Q: The target is steroid Delta-isomerase from Actinomycetes: MPTHEEIEKIVRRYLSAAAMGTGEEIADLYSPEATVEDPVGTPAHVGRDQIVEFYQSVRGGEREIELLTLRIAANTAAFHFRVTTKIDDTTVVVEPIDVMTFDDDARIVSMKAIWSPSDLQTQG
The starting nanobody, numbered sequentially like the target, is: QVQLVESGGGLVQAGGSLRLSCAASGFNIDDYIAGWYRQAPGKQRELVAAIGYDGTTNYADFVKGRFTISRGNAKNTVYLQMNSLSVEDTAVYYCATYRILGSMGPIDQYWGQGTQVTVSS

This is the structural model for those sequences.
Amino acid sequence: MPTHEEIEKIVRRYLSAAAMGTGEEIADLYSPEATVEDPVGTPAHVGRDQIVEFYQSVRGGEREIELLTLRIAANTAAFHFRVTTKIDDTTVVVEPIDVMTFDDDARIVSMKAIWSPSDLQTQG
Amino acid sequence: QVQLVESGGGLVQAGGSLRLSCAASGFNIDDYIAGWYRQAPGKQRELVAAIGYDGTTNYADFVKGRFTISRGNAKNTVYLQMNSLSVEDTAVYYCATYRILGSMGPIDQYWGQGTQVTVSS
Repeated sequence: MPTHEEIEKIVRRYLSAAAMGTGEEIADLYSPEATVEDPVGTPAHVGRDQIVEFYQSVRGGEREIELLTLRIAANTAAFHFRVTTKIDDTTVVVEPIDVMTFDDDARIVSMKAIWSPSDLQTQG
Repeated sequence: QVQLVESGGGLVQAGGSLRLSCAASGFNIDDYIAGWYRQAPGKQRELVAAIGYDGTTNYADFVKGRFTISRGNAKNTVYLQMNSLSVEDTAVYYCATYRILGSMGPIDQYWGQGTQVTVSS
């Protein structure tokens, strides 16, 4: 079972890769047969190929990400964070809550992102 | 085929009004953030107004209460009501839509071809 410190390190790498990295760097944090449900209620992305494809559109975006709260218990992390994305002159903000479970090698096995389109805020 | 089509532009005298329409086909516009942008000759494209999923609106400072963005989701359309027009409002007006596909910001976006607004003094 991964340590609290190992899990926190992966959560922070996930957020950093989403802000400044590539979709492949994000996908590398997942186990080969992991699932991503983002947002919860949409079809899951299963396995590396689907996860890489899902995250490929992250590259080249202007994003700022702030971790607000992180809780870790056993092999599970839950965290609340803020993503600020600039789309031309429009700013979009969402504050999801993610739940991740980890394998013994501290790779993400399951990720569920809890947010709805109604949670999105827009600013000029 | 996914498409955004602007209409309602034209020539108007200063102080007049126009209503722009942005009709979507091939996708449901109420799943997207929508915005109106404009570009005058020799200038950068700039935001005019945006409307979020929940109907929350944002306006550029130069709008000063003169314009209103709204949704006609039953008609798969977004509108820009433009009142008290001045010569500085002369530009090509573009509709754009954005959808965040995931919490980390994968983005799905579409742009229209633009509609000309010309304000004469």

A: Every structure and binding outcome here is computed rather than measured.

Q: Does Tyr98→Arg/Met104→Gly, in the binder's CDR3, favour binding or disfavour it?

A: Favours it, by prediction, so this becomes the baseline. Arg98 keeps the tyrosine's contact with target Ile87, and its positive charge turns a hydrogen bond with target Asp88 into a salt bridge. Met104 sits in a largely hydrophobic target pocket including Tyr14, Ala18 and Phe81, which glycine only grazes. The salt bridge may outweigh that loss, but neither edit is tested alone.

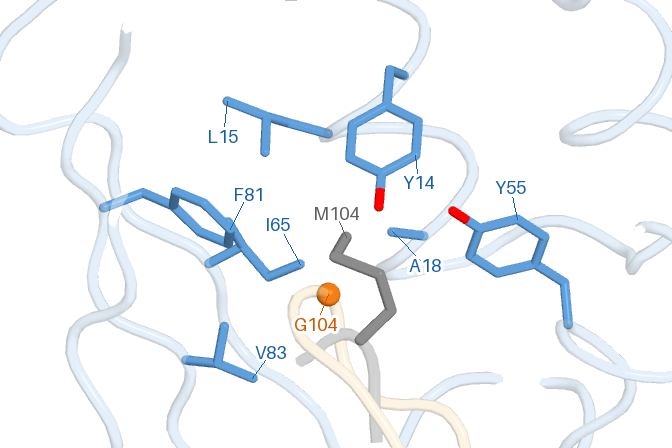
Met104→Gly near target Tyr14, Ala18 and Phe81, with the old side chain gray, the new orange and target residues blue. Dashes in these pictures mark polar contacts in a single prediction; the text follows the consensus of the predictions, so the two can differ.

Q: I'm thinking about Ile100→Phe/Leu101→Asp in CDR3. Worth it?

A: Probably not; binding is predicted to fall sharply. In the baseline, binder Ile100 rests against target Thr85, Val92 and Leu120, and binder Leu101 against target Phe54. The variant has no reliable placement, though a charged aspartate plausibly suits that aromatic ring poorly.

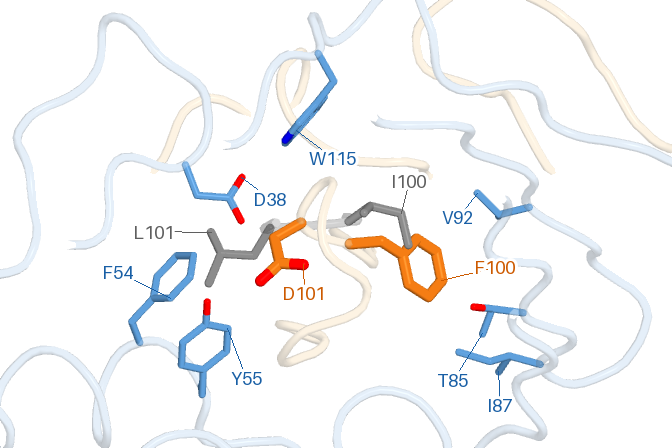
Ile100→Phe/Leu101→Asp with target Phe54, Thr85 and Val92.

Q: Is it true, as my colleague thinks, that Tyr53→Pro/Leu101→Asp binds more poorly than the baseline?

A: Yes, far more poorly in the prediction. The edits remove a CDR2 ring lying against target Leu120 and the leucine beside target Phe54. No dependable complex emerges, and suspicion falls on the recurring aspartate.

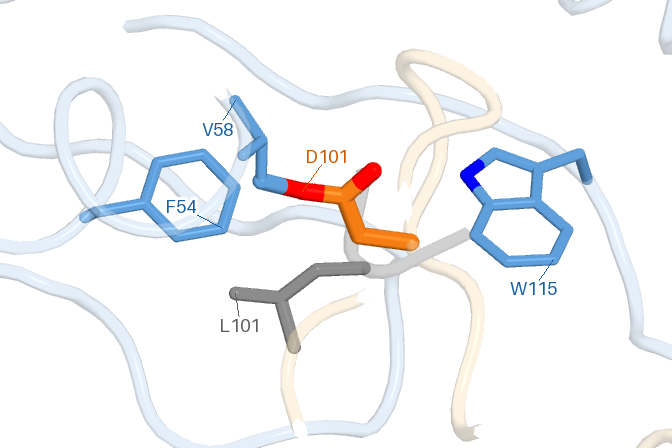
Leu101→Asp with target Phe54, Val58 and Trp115.

Q: Does Tyr53→Pro/Leu101→Asp/Gly105→Ile help binding or hinder it?

A: It is predicted to hinder it greatly. The additional edit replaces a CDR3 glycine whose backbone hydrogen-bonds to target Arg63. Isoleucine fails to rescue the other two edits, and the binder's position is too uncertain to say more.

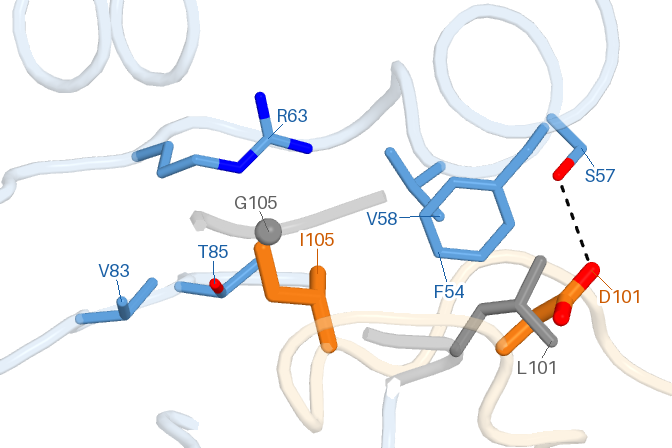
Leu101→Asp/Gly105→Ile with target Phe54, Val58 and Arg63.

Q: Would Asn28→Ser/Ile100→Phe/Leu101→Asp be worthwhile?

A: Probably not; a large loss is expected. Binder Asn28, in CDR1, has no consistent target contact, while the other edits again disturb hydrophobic contacts in CDR3. This variant also lacks a credible bound arrangement.

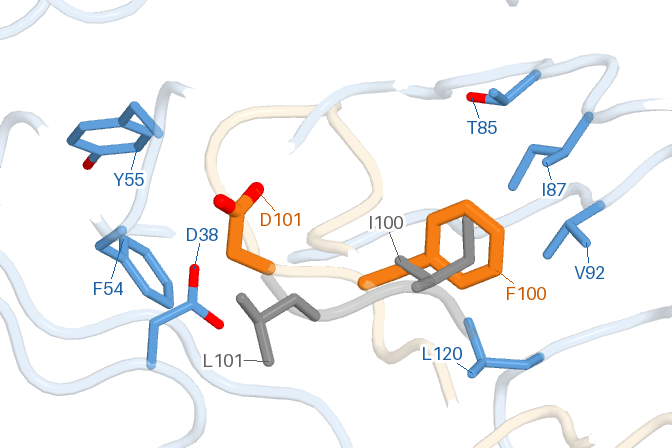
Ile100→Phe/Leu101→Asp with target Phe54, Val92 and Leu120.

Q: My colleague thinks Gly105→Leu/Ile107→Gly binds differently from the baseline. Does it?

A: Yes, predicted binding is much weaker. Binder Ile107 gives up the side chain that meets target Ile87, and leucine may restrict the binder backbone beside target Arg63. Without a trustworthy structure, both explanations are inferences.

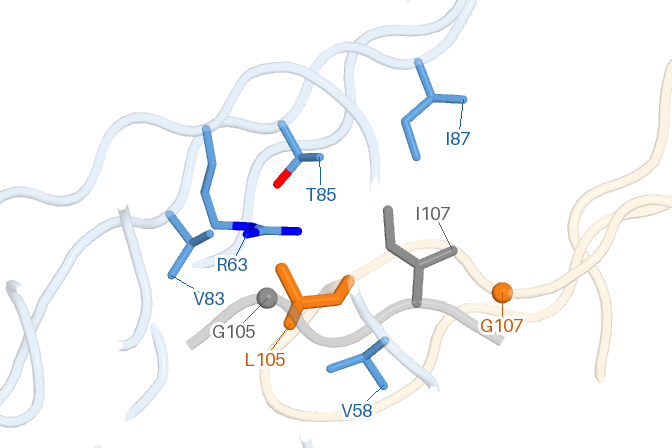
Gly105→Leu/Ile107→Gly with target Arg63 and Ile87.

Q: Does Gly102→Arg/Gly104→Val/Pro106→Tyr favour binding or disfavour it?

A: Strongly disfavours it, as modelled. Both CDR3 glycines only skim the target in the baseline, while binder Pro106 lies against target Phe54 and Tyr55. Replacing glycine and proline changes the shapes a loop can adopt, which may be why no clear binding mode appears.

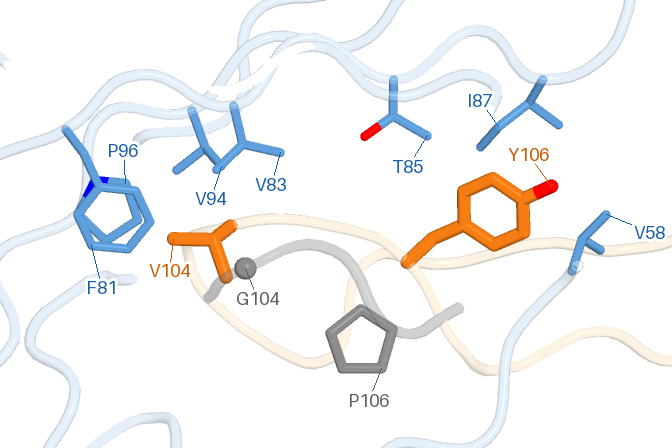
Gly104→Val/Pro106→Tyr laid onto the baseline pose, with target Val58, Phe81 and Val83.

Q: How about Gly104→Tyr/Gly105→Gln? Worth making?

A: Probably not; computed binding drops steeply, with no settled placement. Binder position 104 accommodates methionine in the starting design, so bulk alone is an incomplete explanation. A rigid ring may fit badly there, or the loop may need its glycine beside target Arg63.

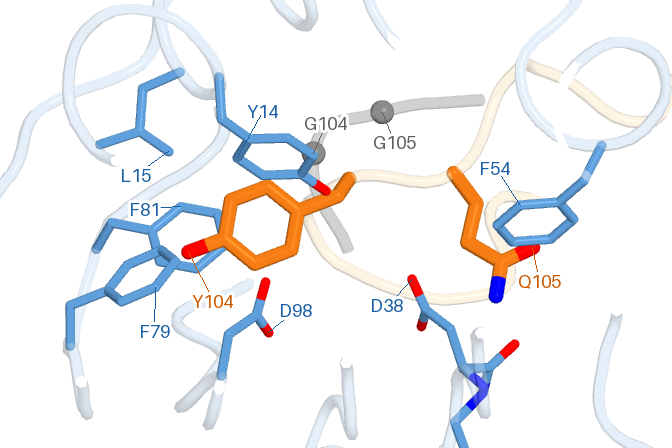
Gly104→Tyr/Gly105→Gln laid onto the baseline pose, with target Tyr14, Phe54 and Phe81.

Q: Is Gly102→Trp/Gly105→Glu a stronger binder than the baseline, as my colleague suspects?

A: No, it is predicted to be far weaker. Binder Gly102 brushes target Asp38, Phe54 and Trp115, where tryptophan may lack room. Glutamate could in principle pair with target Arg63, but no reliable structure supports that.

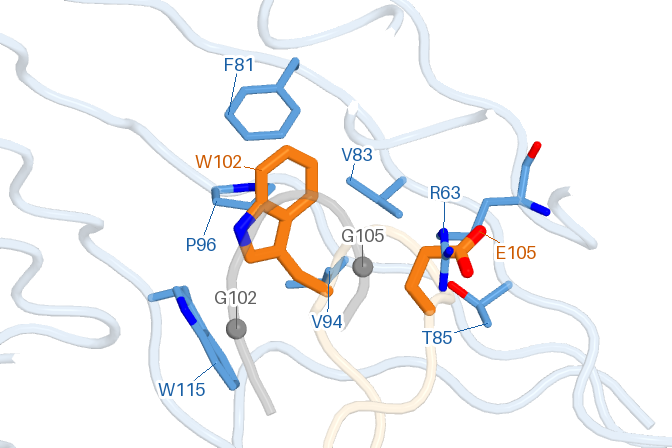
Gly102→Trp/Gly105→Glu laid onto the baseline pose, with target Arg63, Phe81 and Trp115.

Q: Does Tyr53→Pro/Asp54→Ser/Ile100→Phe help binding or hinder it?

A: It is predicted to help greatly, and becomes the baseline. In CDR2, Pro53 meets target Pro117 as well as Leu120. Ser54 sits against target Ser118 and hydrogen-bonds to its backbone, where the aspartate has no stable contact. Binder Phe100 retains the isoleucine's partners.

The binder also shifts: its Asp31 reaches target Pro117, its Ile33 meets target Val92, and its Ser103 loses contacts. Compact CDR2 side chains may allow closer seating, though no single edit can take the credit. Since Pro53 and Phe100 are tolerated here, Leu101→Asp looks the likelier cause of their earlier failures.

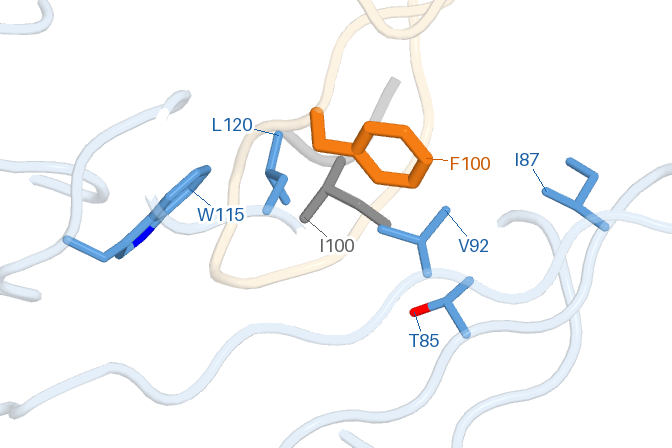
Ile100→Phe with target Thr85, Val92 and Leu120.

Q: I'm considering Gly52→Ala/Gln109→Glu. Worth it?

A: Not for binding; little change is expected, so the baseline stays. Ala52 in CDR2 adds a methyl group against target Gln121 and Thr122, and binder Ser54 gains hydrogen bonding to the backbone of target Leu120. However, Glu109 in CDR3 puts a negative charge near target Asp88, and repulsion may cancel those gains.

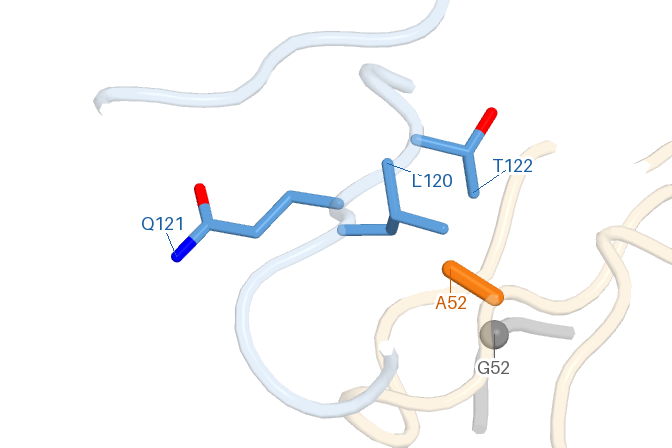
Gly52→Ala with target Leu120, Gln121 and Thr122.

Q: My colleague expects Leu101→Asp/Gly105→Ile to change binding. Do you agree?

A: Yes, a large fall is predicted. In this baseline, binder Leu101 nestles against target Phe54 and Val58, and binder Gly105 lightly contacts target Val58 and Arg63. The variant cannot be placed reliably; charge against a hydrophobic patch and a stiffer loop are both plausible causes.

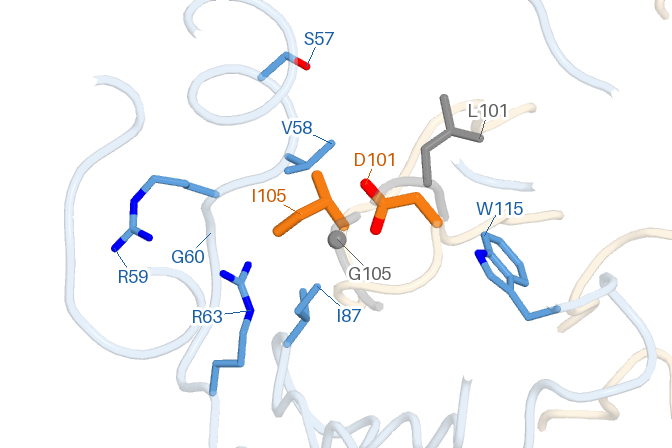
Leu101→Asp/Gly105→Ile with target Val58, Arg63 and Trp115.

Q: Does Gly104→Ser/Gln109→Arg favour binding or disfavour it?

A: Strongly disfavours it, by prediction. Binder Ser104 hydrogen-bonds to target Tyr14, replacing the glycine's backbone bond to target Thr85. Binder Arg109 touches target Ile87 and forms a salt bridge with target Asp88, while binder Arg98 loses its own. The new bonds thus look like trades, which do not explain so large a drop.

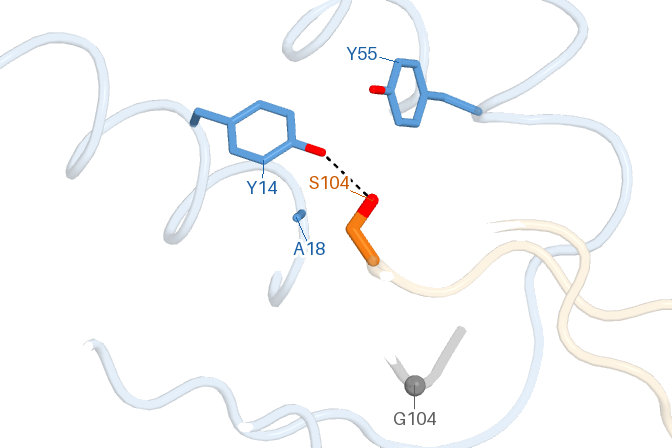
Gly104→Ser with target Tyr14, Ala18 and Tyr55, the old binder laid onto the new pose.

Q: Is Leu101→Asp/Gly105→Ile/Gln109→Glu worth trying?

A: Probably not; modelled binding is much weaker. Binder Asp101 stays against target Phe54 but loses target Val58, and binder Glu109 lies near the like-charged target Asp88. Binder Ile105 meets target Arg63, yet its neighbours Pro106 and Ile107 lose contacts, suggesting a less snug loop.

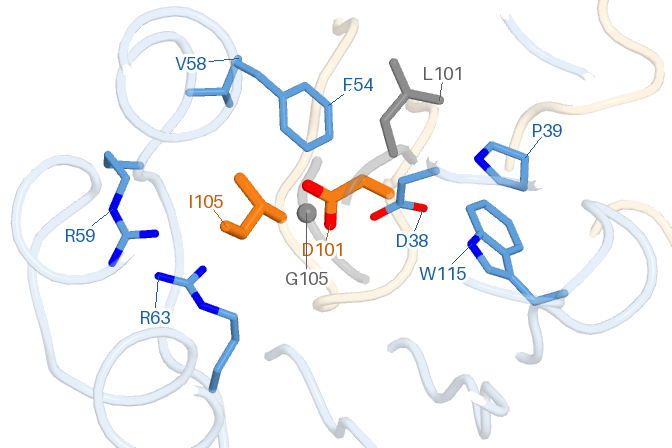
Leu101→Asp/Gly105→Ile with target Phe54, Val58 and Arg63.

Q: Does Asp30→Ser/Gly105→Ile/Gln109→Glu bind more poorly than the baseline, as my colleague thinks?

A: Yes, far more poorly by prediction, with no convincing complex. Binder Asp30 in CDR1 has no regular target partner, and Gln109→Glu also appears in a roughly neutral variant. That points, indirectly, to Gly105→Ile.

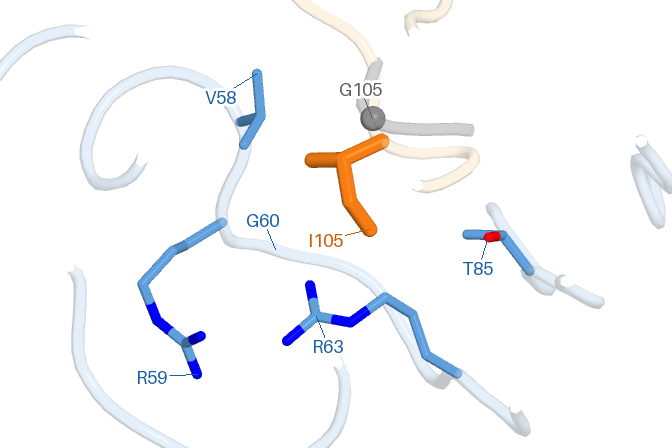
Gly105→Ile with target Val58, Gly60 and Arg63.

Q: Which design is best overall?

A: The one carrying Tyr53→Pro/Asp54→Ser/Tyr98→Arg/Ile100→Phe/Met104→Gly, with a confidently modelled interface and far better predicted binding than the start. Its sequence is: QVQLVESGGGLVQAGGSLRLSCAASGFNIDDYIAGWYRQAPGKQRELVAAIGPSGTTNYADFVKGRFTISRGNAKNTVYLQMNSLSVEDTAVYYCATRRFLGSGGPIDQYWGQGTQVTVSS

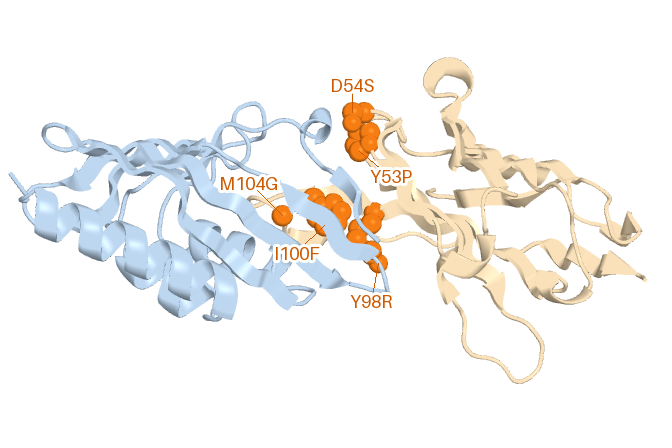
The final complex, with the target pale blue, the binder pale orange and side chains that differ from the start as orange spheres.

Q: What does this target want from a binder?

A: The predictions favour hydrophobic CDR3 side chains: Phe100 against target Thr85, Val92 and Leu120, Leu101 against target Phe54 and Val58, Pro106 against target Ile87, and Ile107 against target Val58. They also favour a positive binder Arg98 opposite target Asp88, a compact binder Pro53 beside target Pro117, and a small, polar binder Ser54 at target Ser118. The binder's Ile33 and Leu47 add nonpolar contact, and its Tyr37 and Asn58 add hydrogen bonds.

They argue for keeping glycine at binder positions 102, 104 and 105 and avoiding aspartate at 101, and show no benefit from either charge at 109. Because every variant combines edits, each single-position preference remains an inference.